# Reading an interface: a two-helix face against a nucleotidyltransferase domain

Our target is a nucleotidyltransferase domain-containing protein from Halorhodospira.

Target sequence: MAETPAKPQHNSNYQRLRTQRAQAARDRVLPLAHEALGRLQKLGVEARVTGSLARGTFHERSDVDFLIIRLPDEELRYRLERVIEETMDGIPFDVVYLDEVSHPELRRRFLEAARDRSNLA

Starting binder: ESEEERRKLAKRLRKMIRIFKKYWKELRDEGNFEDRAVDQFIEMVERRLRRGGLSVEELEELIEEYERFVDRLLREIERRR

This is the structural model for those sequences.
Amino acid sequence: MAETPAKPQHNSNYQRLRTQRAQAARDRVLPLAHEALGRLQKLGVEARVTGSLARGTFHERSDVDFLIIRLPDEELRYRLERVIEETMDGIPFDVVYLDEVSHPELRRRFLEAARDRSNLA
Amino acid sequence: ESEEERRKLAKRLRKMIRIFKKYWKELRDEGNFEDRAVDQFIEMVERRLRRGGLSVEELEELIEEYERFVDRLLREIERRR
């Protein structure tokens, strides 16, 4: 009575789609992160990208993590975040200020993971 | 003024725990770093901050506890390499 062929392999298709979504997310996000870093540099803000985008494990549910190493003026905090928001075009992001990472070893690990504009691929 | 100090410490701890959660999530995404004690610690800190009413002294103690916890975790991660 059941004429249905063997069930489609939705589980393997699901895993392939997850991989494709992650790659597509990275491809879309990487140029925007590059542009954001460039705009921050023009403001005199020293910034890098850290987290999953920097490490190559970015996927569709990831945020883009910006690490602010130094800014010339505290009043730029509002402006730099607006610049990132405008550049990222609705993609979720977060901003970590290095001077707010109080634990020395955690700070070192954020710096080691972080990639500036020329090294972000 | 004492209320201002309390608010500054609570805000600082919120940032600290948020930053730590991002690091922890990256470790879990990287591979086999699963540890319910870490999840429970993050959850405890967030719950206490959400509930509110922490004094300056209690916030300072929680910040110290956070730093000790993070230090232990990072040492544990280095040993597993």
């Amino acid at each position: 009575m059941a004429e249905t062929p063997a069930k489609p392999q939705h589980n393997s298709n699901y895993q392939r789609l997850r991989t494709q979504r992650a790659q597509a997310a990275r491809d879309r996000v990487l140029p925007l992160a590059h542009e954001a870093l460039g705009r921050l540099q023009k403001l005199g803000v020293e910034a890098r990208v850290t987290g999953s985008l920097a490490r190559g494990t970015f996927h569709e549910r990831s945020d883009v993590d910006f690490l602010i190493i130094r800014l010339p003026d505290e009043e730029l905090r509002y402006r730099l975040e607006r610049v990132i928001e405008e550049t990222m075009d609705g993609i979720p992001f977060d901003v970590v200020y290095l001077d707010e990472v109080s634990h020395p070893e955690l700070r070192r690990r954020f710096l080691e993971a972080a990639r500036d504009r020329s090294n972000l691929a | 003024e004492s209320e201002e100090e309390r608010r500054k410490l609570a805000k600082r701890l919120r940032k600290m725990i948020r930053i730590f959660k991002k690091y922890w999530k990256e470790l879990r995404d990287e591979g086999n770093f699963e540890d319910r004690a870490v999840d429970q610690f993050i959850e405890m800190v967030e719950r206490r901050l959400r509930r509110g009413g922490l004094s300056v002294e209690e916030l300072e103690e929680l910040i110290e506890e956070y730093e000790r916890f993070v230090d232990r975790l990072l040492r544990e991660i280095e040993r597993r390499r």

Every structure and every binding effect described here is computed; none has been measured.

## Helix 1: Tyr23, Lys15 and the Arg55 edge

The first candidate carries Y23E + L27Y. In the starting design, Tyr23 on the binder's helix 1 packs against the target's Leu106, Arg109 and Phe110 and hydrogen-bonds to Arg109. Leu27 has no steady contact with the target. Predicted affinity decreases, and the starting design remains the working design. Glu23 now forms a salt bridge with target Arg55, while Tyr27 still finds no steady partner. The likely cost is the lost aromatic packing, which one new charge pair does not seem to repay.

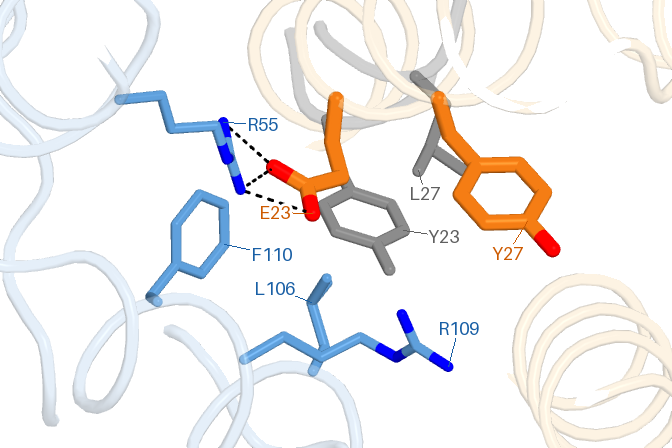
Close-up of Y23E + L27Y, old side chains in gray and new ones in orange, with target residues Arg55, Leu106, Arg109 and Phe110 in blue. In every panel, a dashed line is a polar contact in that particular model; some don't hold up in repeat predictions, and the text doesn't count them.

Next comes K15E + Y23R. Lys15, also on helix 1, packs on the target's Glu100 and pairs with its charge; Tyr23 has the contacts we just met. This candidate scores far below the working design, which stays as it is. The model gives no reliable placement, so there are no new contacts to read. Both mutations probably set like charges against each other, Glu15 facing Glu100 and Arg23 facing Arg109.

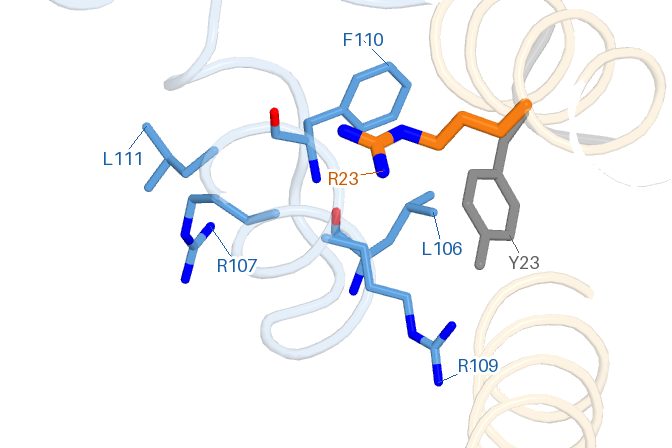
Close-up of Y23R, laid onto the earlier design's pose, with target residues Leu106, Arg107, Arg109, Phe110 and Leu111.

Now R18G + E30S. Arg18 makes a salt bridge with target Asp94, and Glu30 packs on Arg55 and pairs with its charge. The score hardly moves, and the mutations are not carried forward. Gly18 reaches nothing, Ser30 only grazes Arg55, and the neighboring Lys22 loses its salt bridge with Asp65. Since both original salt bridges vanish at so little predicted cost, neither looks essential here, perhaps because charged groups give up water to pair.

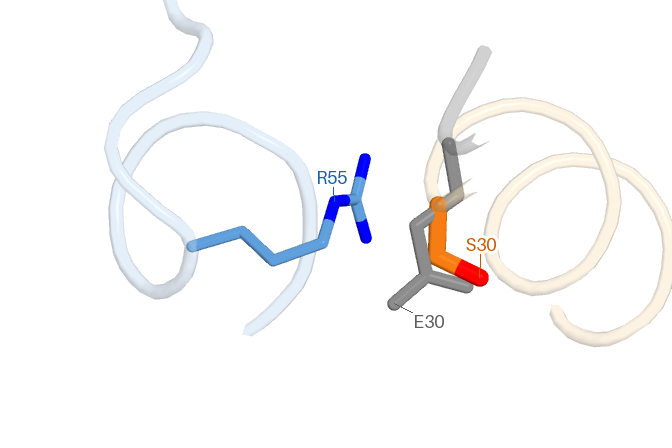
Close-up of E30S beside target residue Arg55.

The next candidate combines K15Y + Y23E + E67L. Lys15 and Tyr23 hold Glu100 and the Leu106, Arg109 and Phe110 patch, as before. Glu67, on the binder's helix 3, lightly touches the target's Ser102 and His103. The modelled interaction gets much weaker, and the working design is unchanged. No trustworthy pose emerges, so the contacts cannot apportion the blame. Y23E again swaps an aromatic ring for a charge, a plausible contributor, though not an isolated one.

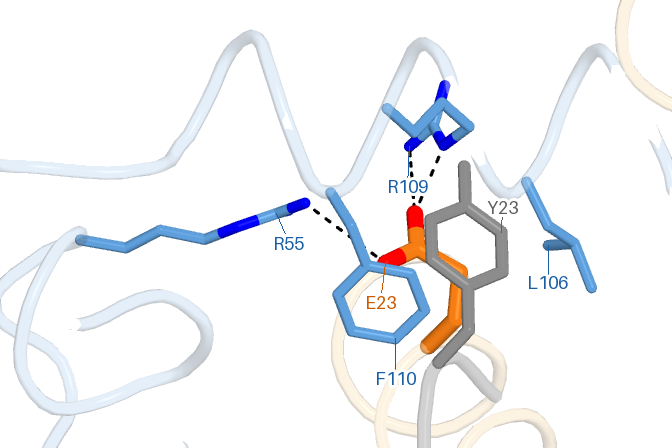
Close-up of Y23E with target residues Arg55, Leu106, Arg109 and Phe110.

## Helix 3 beside Ser102 and His103

We move to R12T + E67G. Arg12 on helix 1 has no steady target contact, and Glu67 makes its light touch on Ser102 and His103. The candidate is inferior by the score, and we keep the working design. Its pose is too uncertain to interpret. Glycine has no side chain to offer the target and tends to loosen a helix, so E67G may matter, but R12T came with it.

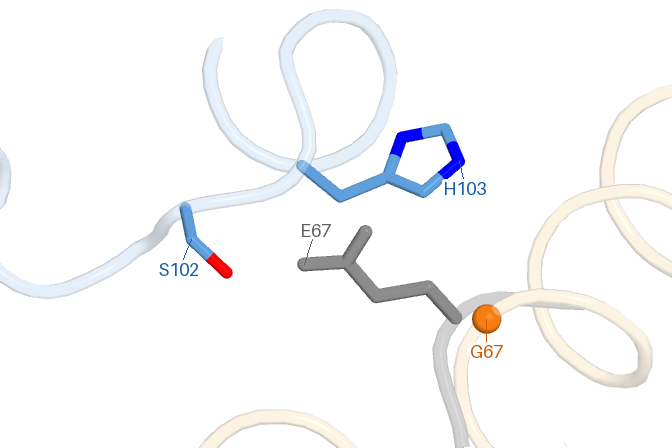
Close-up of E67G near target residues Ser102 and His103.

Then E30A + D71S. Glu30 has its packing and salt bridge with Arg55; Asp71, on helix 3, only brushes His103. Predicted affinity increases, and this pair becomes the working design. Ala30 keeps a faint contact with Arg55, while Ser71 hydrogen-bonds to His103. A small polar group seems to suit that histidine, and a small residue at 30 appears sufficient, though the two effects are not separated.

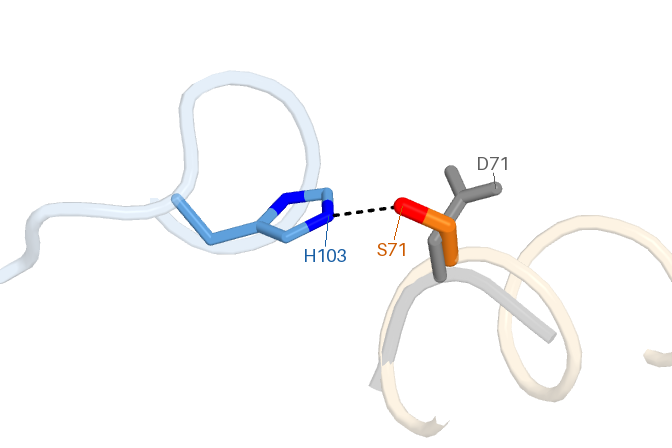
Close-up of D71S and target residue His103.

On that background we try D29E + E67H + R81Q. Asp29 and Arg81, the latter in the binder's terminal loop, have no steady target contacts. Glu67 now hydrogen-bonds to Ser102. The new candidate scores above the working design and replaces it. His67 keeps the hydrogen bond to Ser102 and adds packing on His103; Glu29 just reaches Arg55; Gln81 remains free of the target. An aromatic ring that is also polar plausibly serves both neighbors at 67, although the gain belongs to the trio.

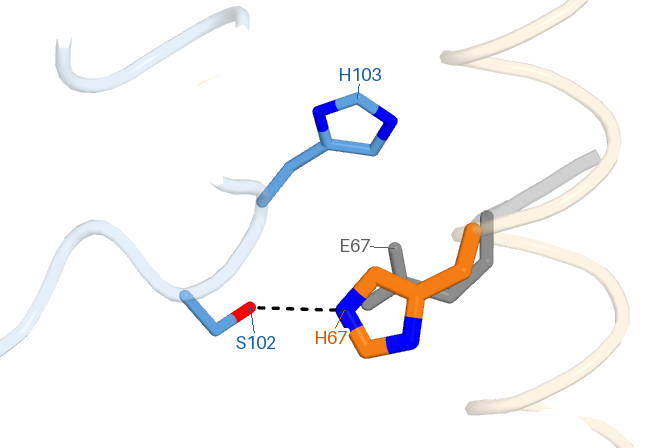
Close-up of E67H with target residues Ser102 and His103.

## Helix 1 against Asp65 and Asp94

Here the candidate is K22E + E29R. Lys22 sits on helix 1 over the target's strands, packing on Asp65, Asp94 and Val96 and forming salt bridges with both aspartates. Glu29 makes slight contact with Arg55. These mutations are predicted to weaken binding severely, so the working design stands. The modelled pose is not dependable. Both changes reverse a charge, likely placing Glu22 against two acids and Arg29 near another arginine.

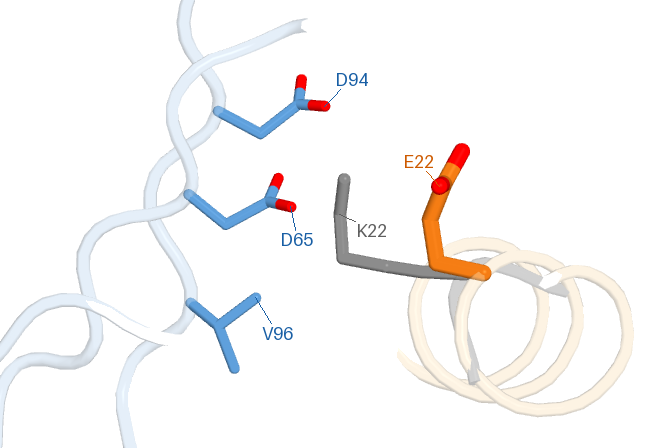
Close-up of K22E with target residues Asp65, Asp94 and Val96.

Consider Y23L + E26G + Y66E. Tyr23 holds its patch and its hydrogen bond to Arg109. Glu26 packs on Gly51 and pairs with Arg55, but also lies close to Asp65, a like charge. Tyr66 on helix 3 lightly meets Ser102 and Leu106. By the score this is far inferior, and nothing is carried forward. With no firm pose, we can only infer: leucine is greasy but lacks tyrosine's ring and hydroxyl, and the other two mutations also remove side-chain bulk.

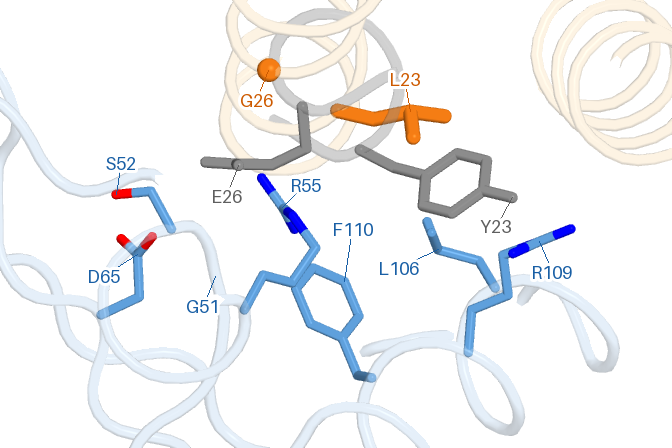
Close-up of Y23L + E26G with target residues Gly51, Ser52, Arg55, Asp65, Leu106, Arg109 and Phe110.

The following candidate has K15E + R18L + K22I. All three positions begin with a positive charge facing acid: Lys15 at Glu100, Arg18 at Asp94, Lys22 at Asp65 and Asp94. Predicted binding drops steeply, and the working design is retained. Again the placement is unreliable. The simplest inference is charge: three positive groups disappear from an acidic surface, and one becomes negative.

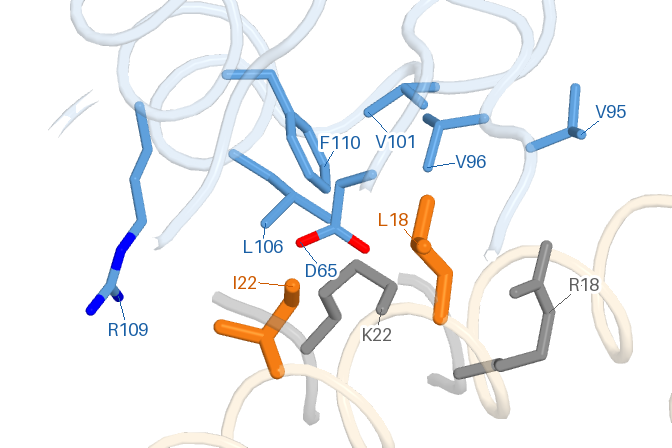
Close-up of R18L + K22I with target residues Asp65, Val95, Val96, Val101, Leu106, Arg109 and Phe110.

## Both helices around Glu100, Ser102 and His103

Back on helix 3, we test Y66R + V70A. Tyr66 has its light contacts with Ser102 and Leu106, and Val70 packs on His103. The modelled interaction becomes much weaker, leaving the working design in place. No pose is firm enough to show what replaces those contacts. Both mutations probably cut nonpolar surface, but the pair does not tell us which matters more.

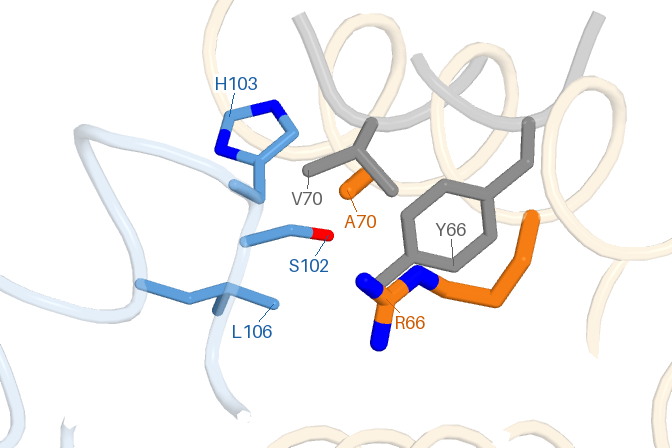
Close-up of Y66R + V70A with target residues Ser102, His103 and Leu106.

Then K15F + M16K + E26H. Lys15 packs on and pairs with Glu100, Met16 brushes Ser102, and Glu26 sits between Arg55 and Asp65. This one falls far below the working design and is set aside. Yet its contacts look respectable: Phe15 still packs on Glu100, Lys16 hydrogen-bonds to Ser102, and His26 packs on Gly51 and Arg55 and hydrogen-bonds to Asp65. Ile19 does lose its packing on Glu100, but the contacts do not explain so large a drop.

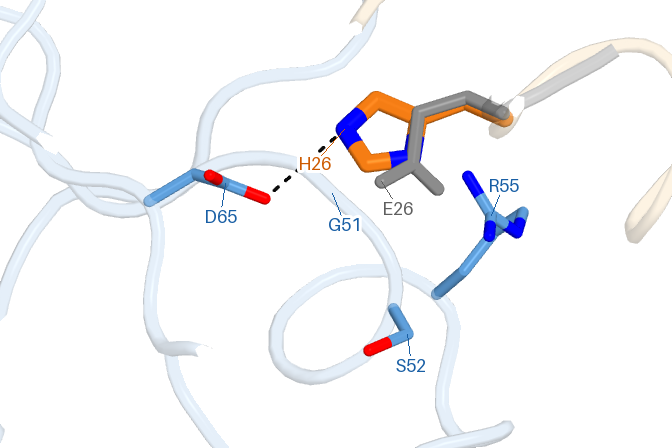
Close-up of E26H with target residues Gly51, Ser52, Arg55 and Asp65.

A gentler change is E26Q + E29D. Glu26 has its mixed surroundings, and Glu29 its slight contact with Arg55. The candidate is level with the working design, which we keep. Gln26 packs on Gly51 and Asp65, while Asp29 falls short of the target. Elsewhere, Lys22 and Lys25 gain polar contacts as Arg18 loses its salt bridge and Ile19 and Lys22 lose some packing. Removing the negative charge at 26 may ease repulsion from Asp65 while giving up attraction to Arg55.

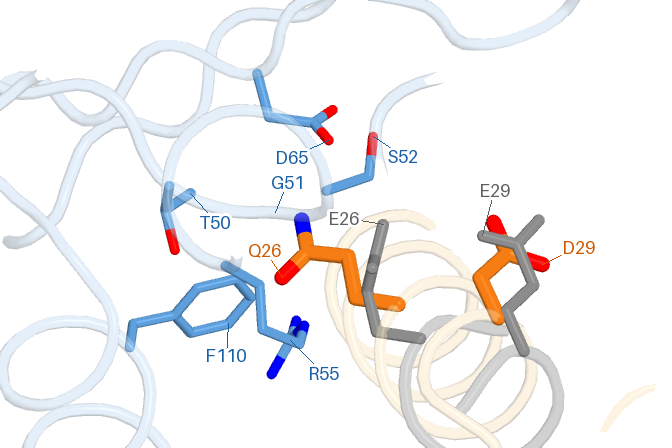
Close-up of E26Q + E29D with target residues Thr50, Gly51, Ser52, Arg55, Asp65 and Phe110.

Now R18V + V70S. Arg18 pairs with Asp94 and Val70 packs on His103. The prediction is much weaker binding, and neither mutation is kept. The pose is not reliable. R18G cost little alongside E30S, so losing the Asp94 salt bridge may not be the whole story; serine's smaller, more polar side chain at 70 is a reasonable suspect.

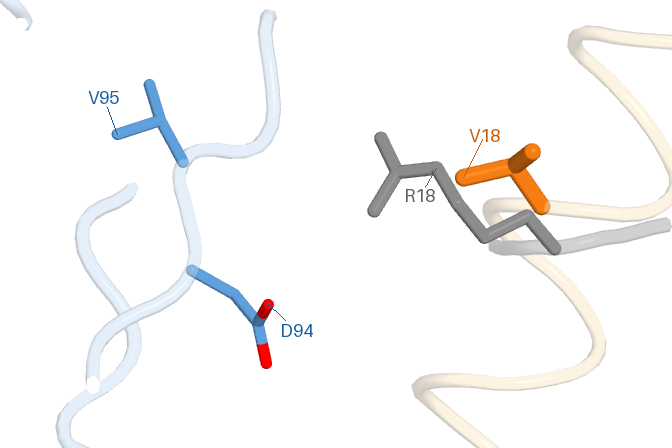
Close-up of R18V with target residues Asp94 and Val95.

## From the Arg55 and Asp65 edge outward

We return to position 26 with E26N + I77V. Glu26 still pairs with Arg55 beside Asp65, and Ile77 on helix 3 barely meets Arg109. The candidate is superior by the score and becomes the working design. Asn26 makes only light contact with Gly51, Arg55 and Asp65, and Val77 resembles its predecessor. Arg18 loses its salt bridge and Lys22 some packing, so the gain is not a matter of more contacts. Relief from the like charge at Asp65 is one possible reason.

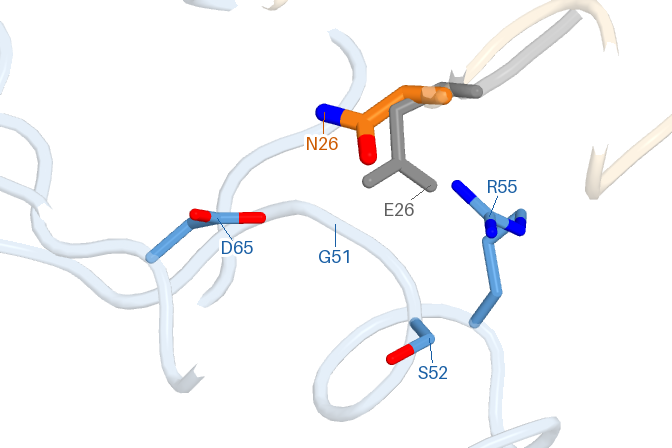
Close-up of E26N with target residues Gly51, Ser52, Arg55 and Asp65.

K8R + D35R + F69V comes next. None of the three original residues, on helix 1, in a loop and on helix 3, has a steady target contact. Predicted affinity decreases, and the working design is unchanged. The replacements do not reach the target either, even though Arg18 and Lys22 gain salt bridges with Asp94 and Asp63. The interface does not account for the loss; trimming Phe69 might disturb the binder's own packing.

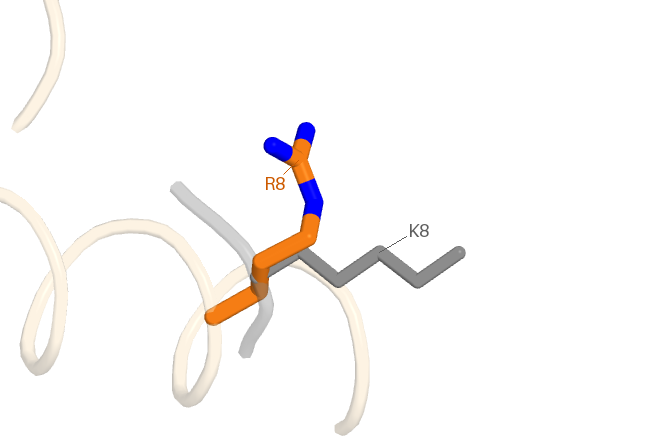
Close-up of K8R, where no target residue is close enough to be drawn.

Then K15I + D35R. Lys15 again packs on and pairs with Glu100; Asp35 is clear of the target. Predicted binding is essentially unchanged, and the mutations are not adopted. Ile15 still packs on Glu100 without the salt bridge, Arg35 touches nothing, and Asn26 gains a hydrogen bond to Asp65. Nonpolar contact may stand in for lysine's charge here.

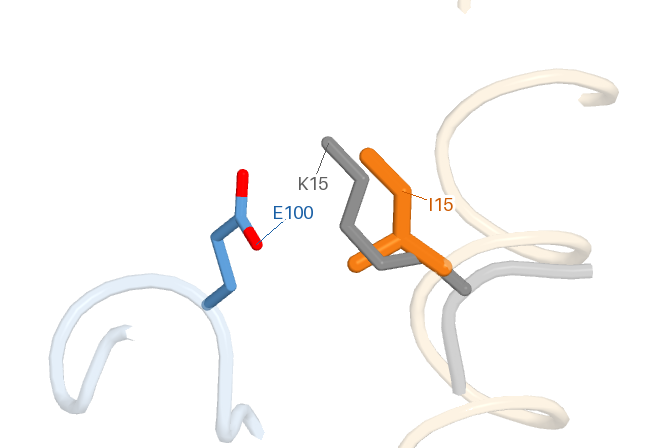
Close-up of K15I with target residue Glu100.

Another candidate joins K15P + M16R + K22E. Lys15 holds Glu100, Met16 brushes Ser102, and Lys22 pairs with Asp65 and Asp94. The modelled interaction collapses in strength, and the working design remains. There is no dependable pose. Proline commonly disrupts helices, and Glu22 would face two acids, so either could contribute.

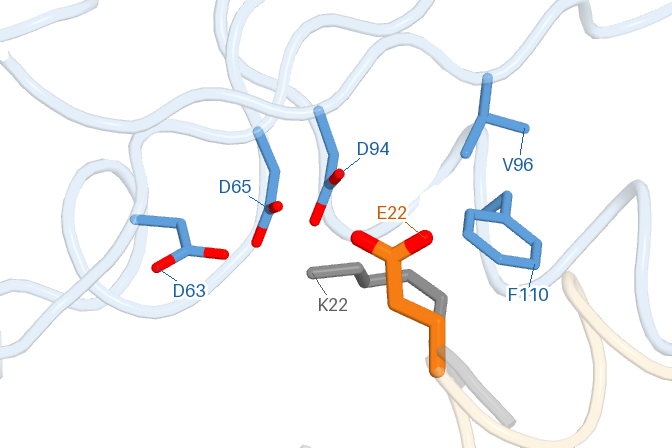
Close-up of K22E, laid onto the earlier design's pose, with target residues Asp63, Asp65, Asp94, Val96 and Phe110.

Last, F20N + K25E. Phe20 slightly touches Leu106, and Lys25 slightly touches Asp63. The candidate scores far below the working design and is not carried forward. Both contacts disappear, and His67 loses its packing on His103. Glu25 probably repels Asp63, while asparagine is a poor nonpolar substitute for phenylalanine.

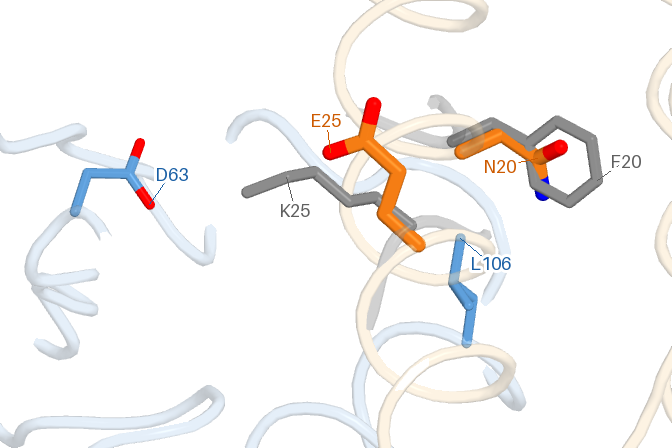
Close-up of F20N + K25E with target residues Asp63 and Leu106.

The overall best is therefore the design that took on E26N + I77V, on top of E30A + D71S and D29E + E67H + R81Q. It is predicted to bind far better than the start.

Final binder: ESEEERRKLAKRLRKMIRIFKKYWKNLREAGNFEDRAVDQFIEMVERRLRRGGLSVEELEELIEEYHRFVSRLLREVERRQ

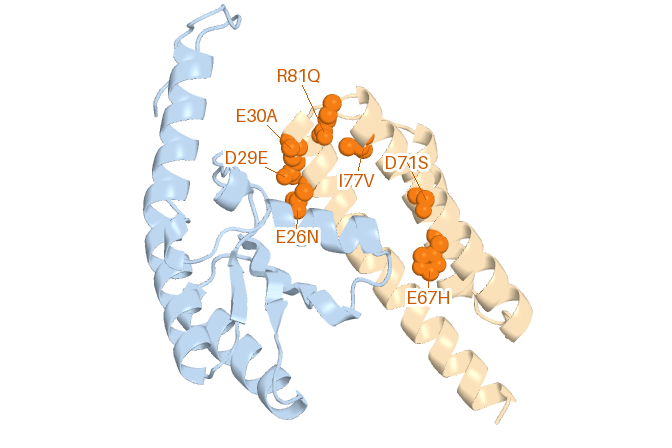
The whole final complex, target in pale blue and binder in pale orange, with side chains that differ from the start shown as orange spheres.

## What this target wants from a binder

The predictions favor a positive, fairly long side chain at 22, where lysine meets Asp65 and Asp94; every candidate with glutamate or isoleucine there fares far worse, always with other mutations alongside. They favor tyrosine at 23, against Leu106, Arg109 and Phe110: glutamate, arginine and leucine all come with losses. At 15, lysine suits Glu100, isoleucine looks tolerable, and glutamate is best avoided. Ile19 and Leu74 supply nonpolar packing in the final model and are never varied.

Around Arg55, small Ala30 is enough, with Glu29 supplying a salt bridge in the final model. At 26, neutral asparagine is favored beside Asp65, though histidine appears in a poor combination, so neutrality alone is no guarantee. On helix 3, the predictions favor His67 and Ser71 near Ser102 and His103, and valine at 70, where alanine and serine both appear in much weaker candidates.

Above all, avoid negative charge facing Asp65, Asp94 or Glu100, and do not judge by contact count: Arg18's salt bridge is absent from the best design. Because mutations came in groups, most of these lessons are well-supported suspicions, not isolated effects.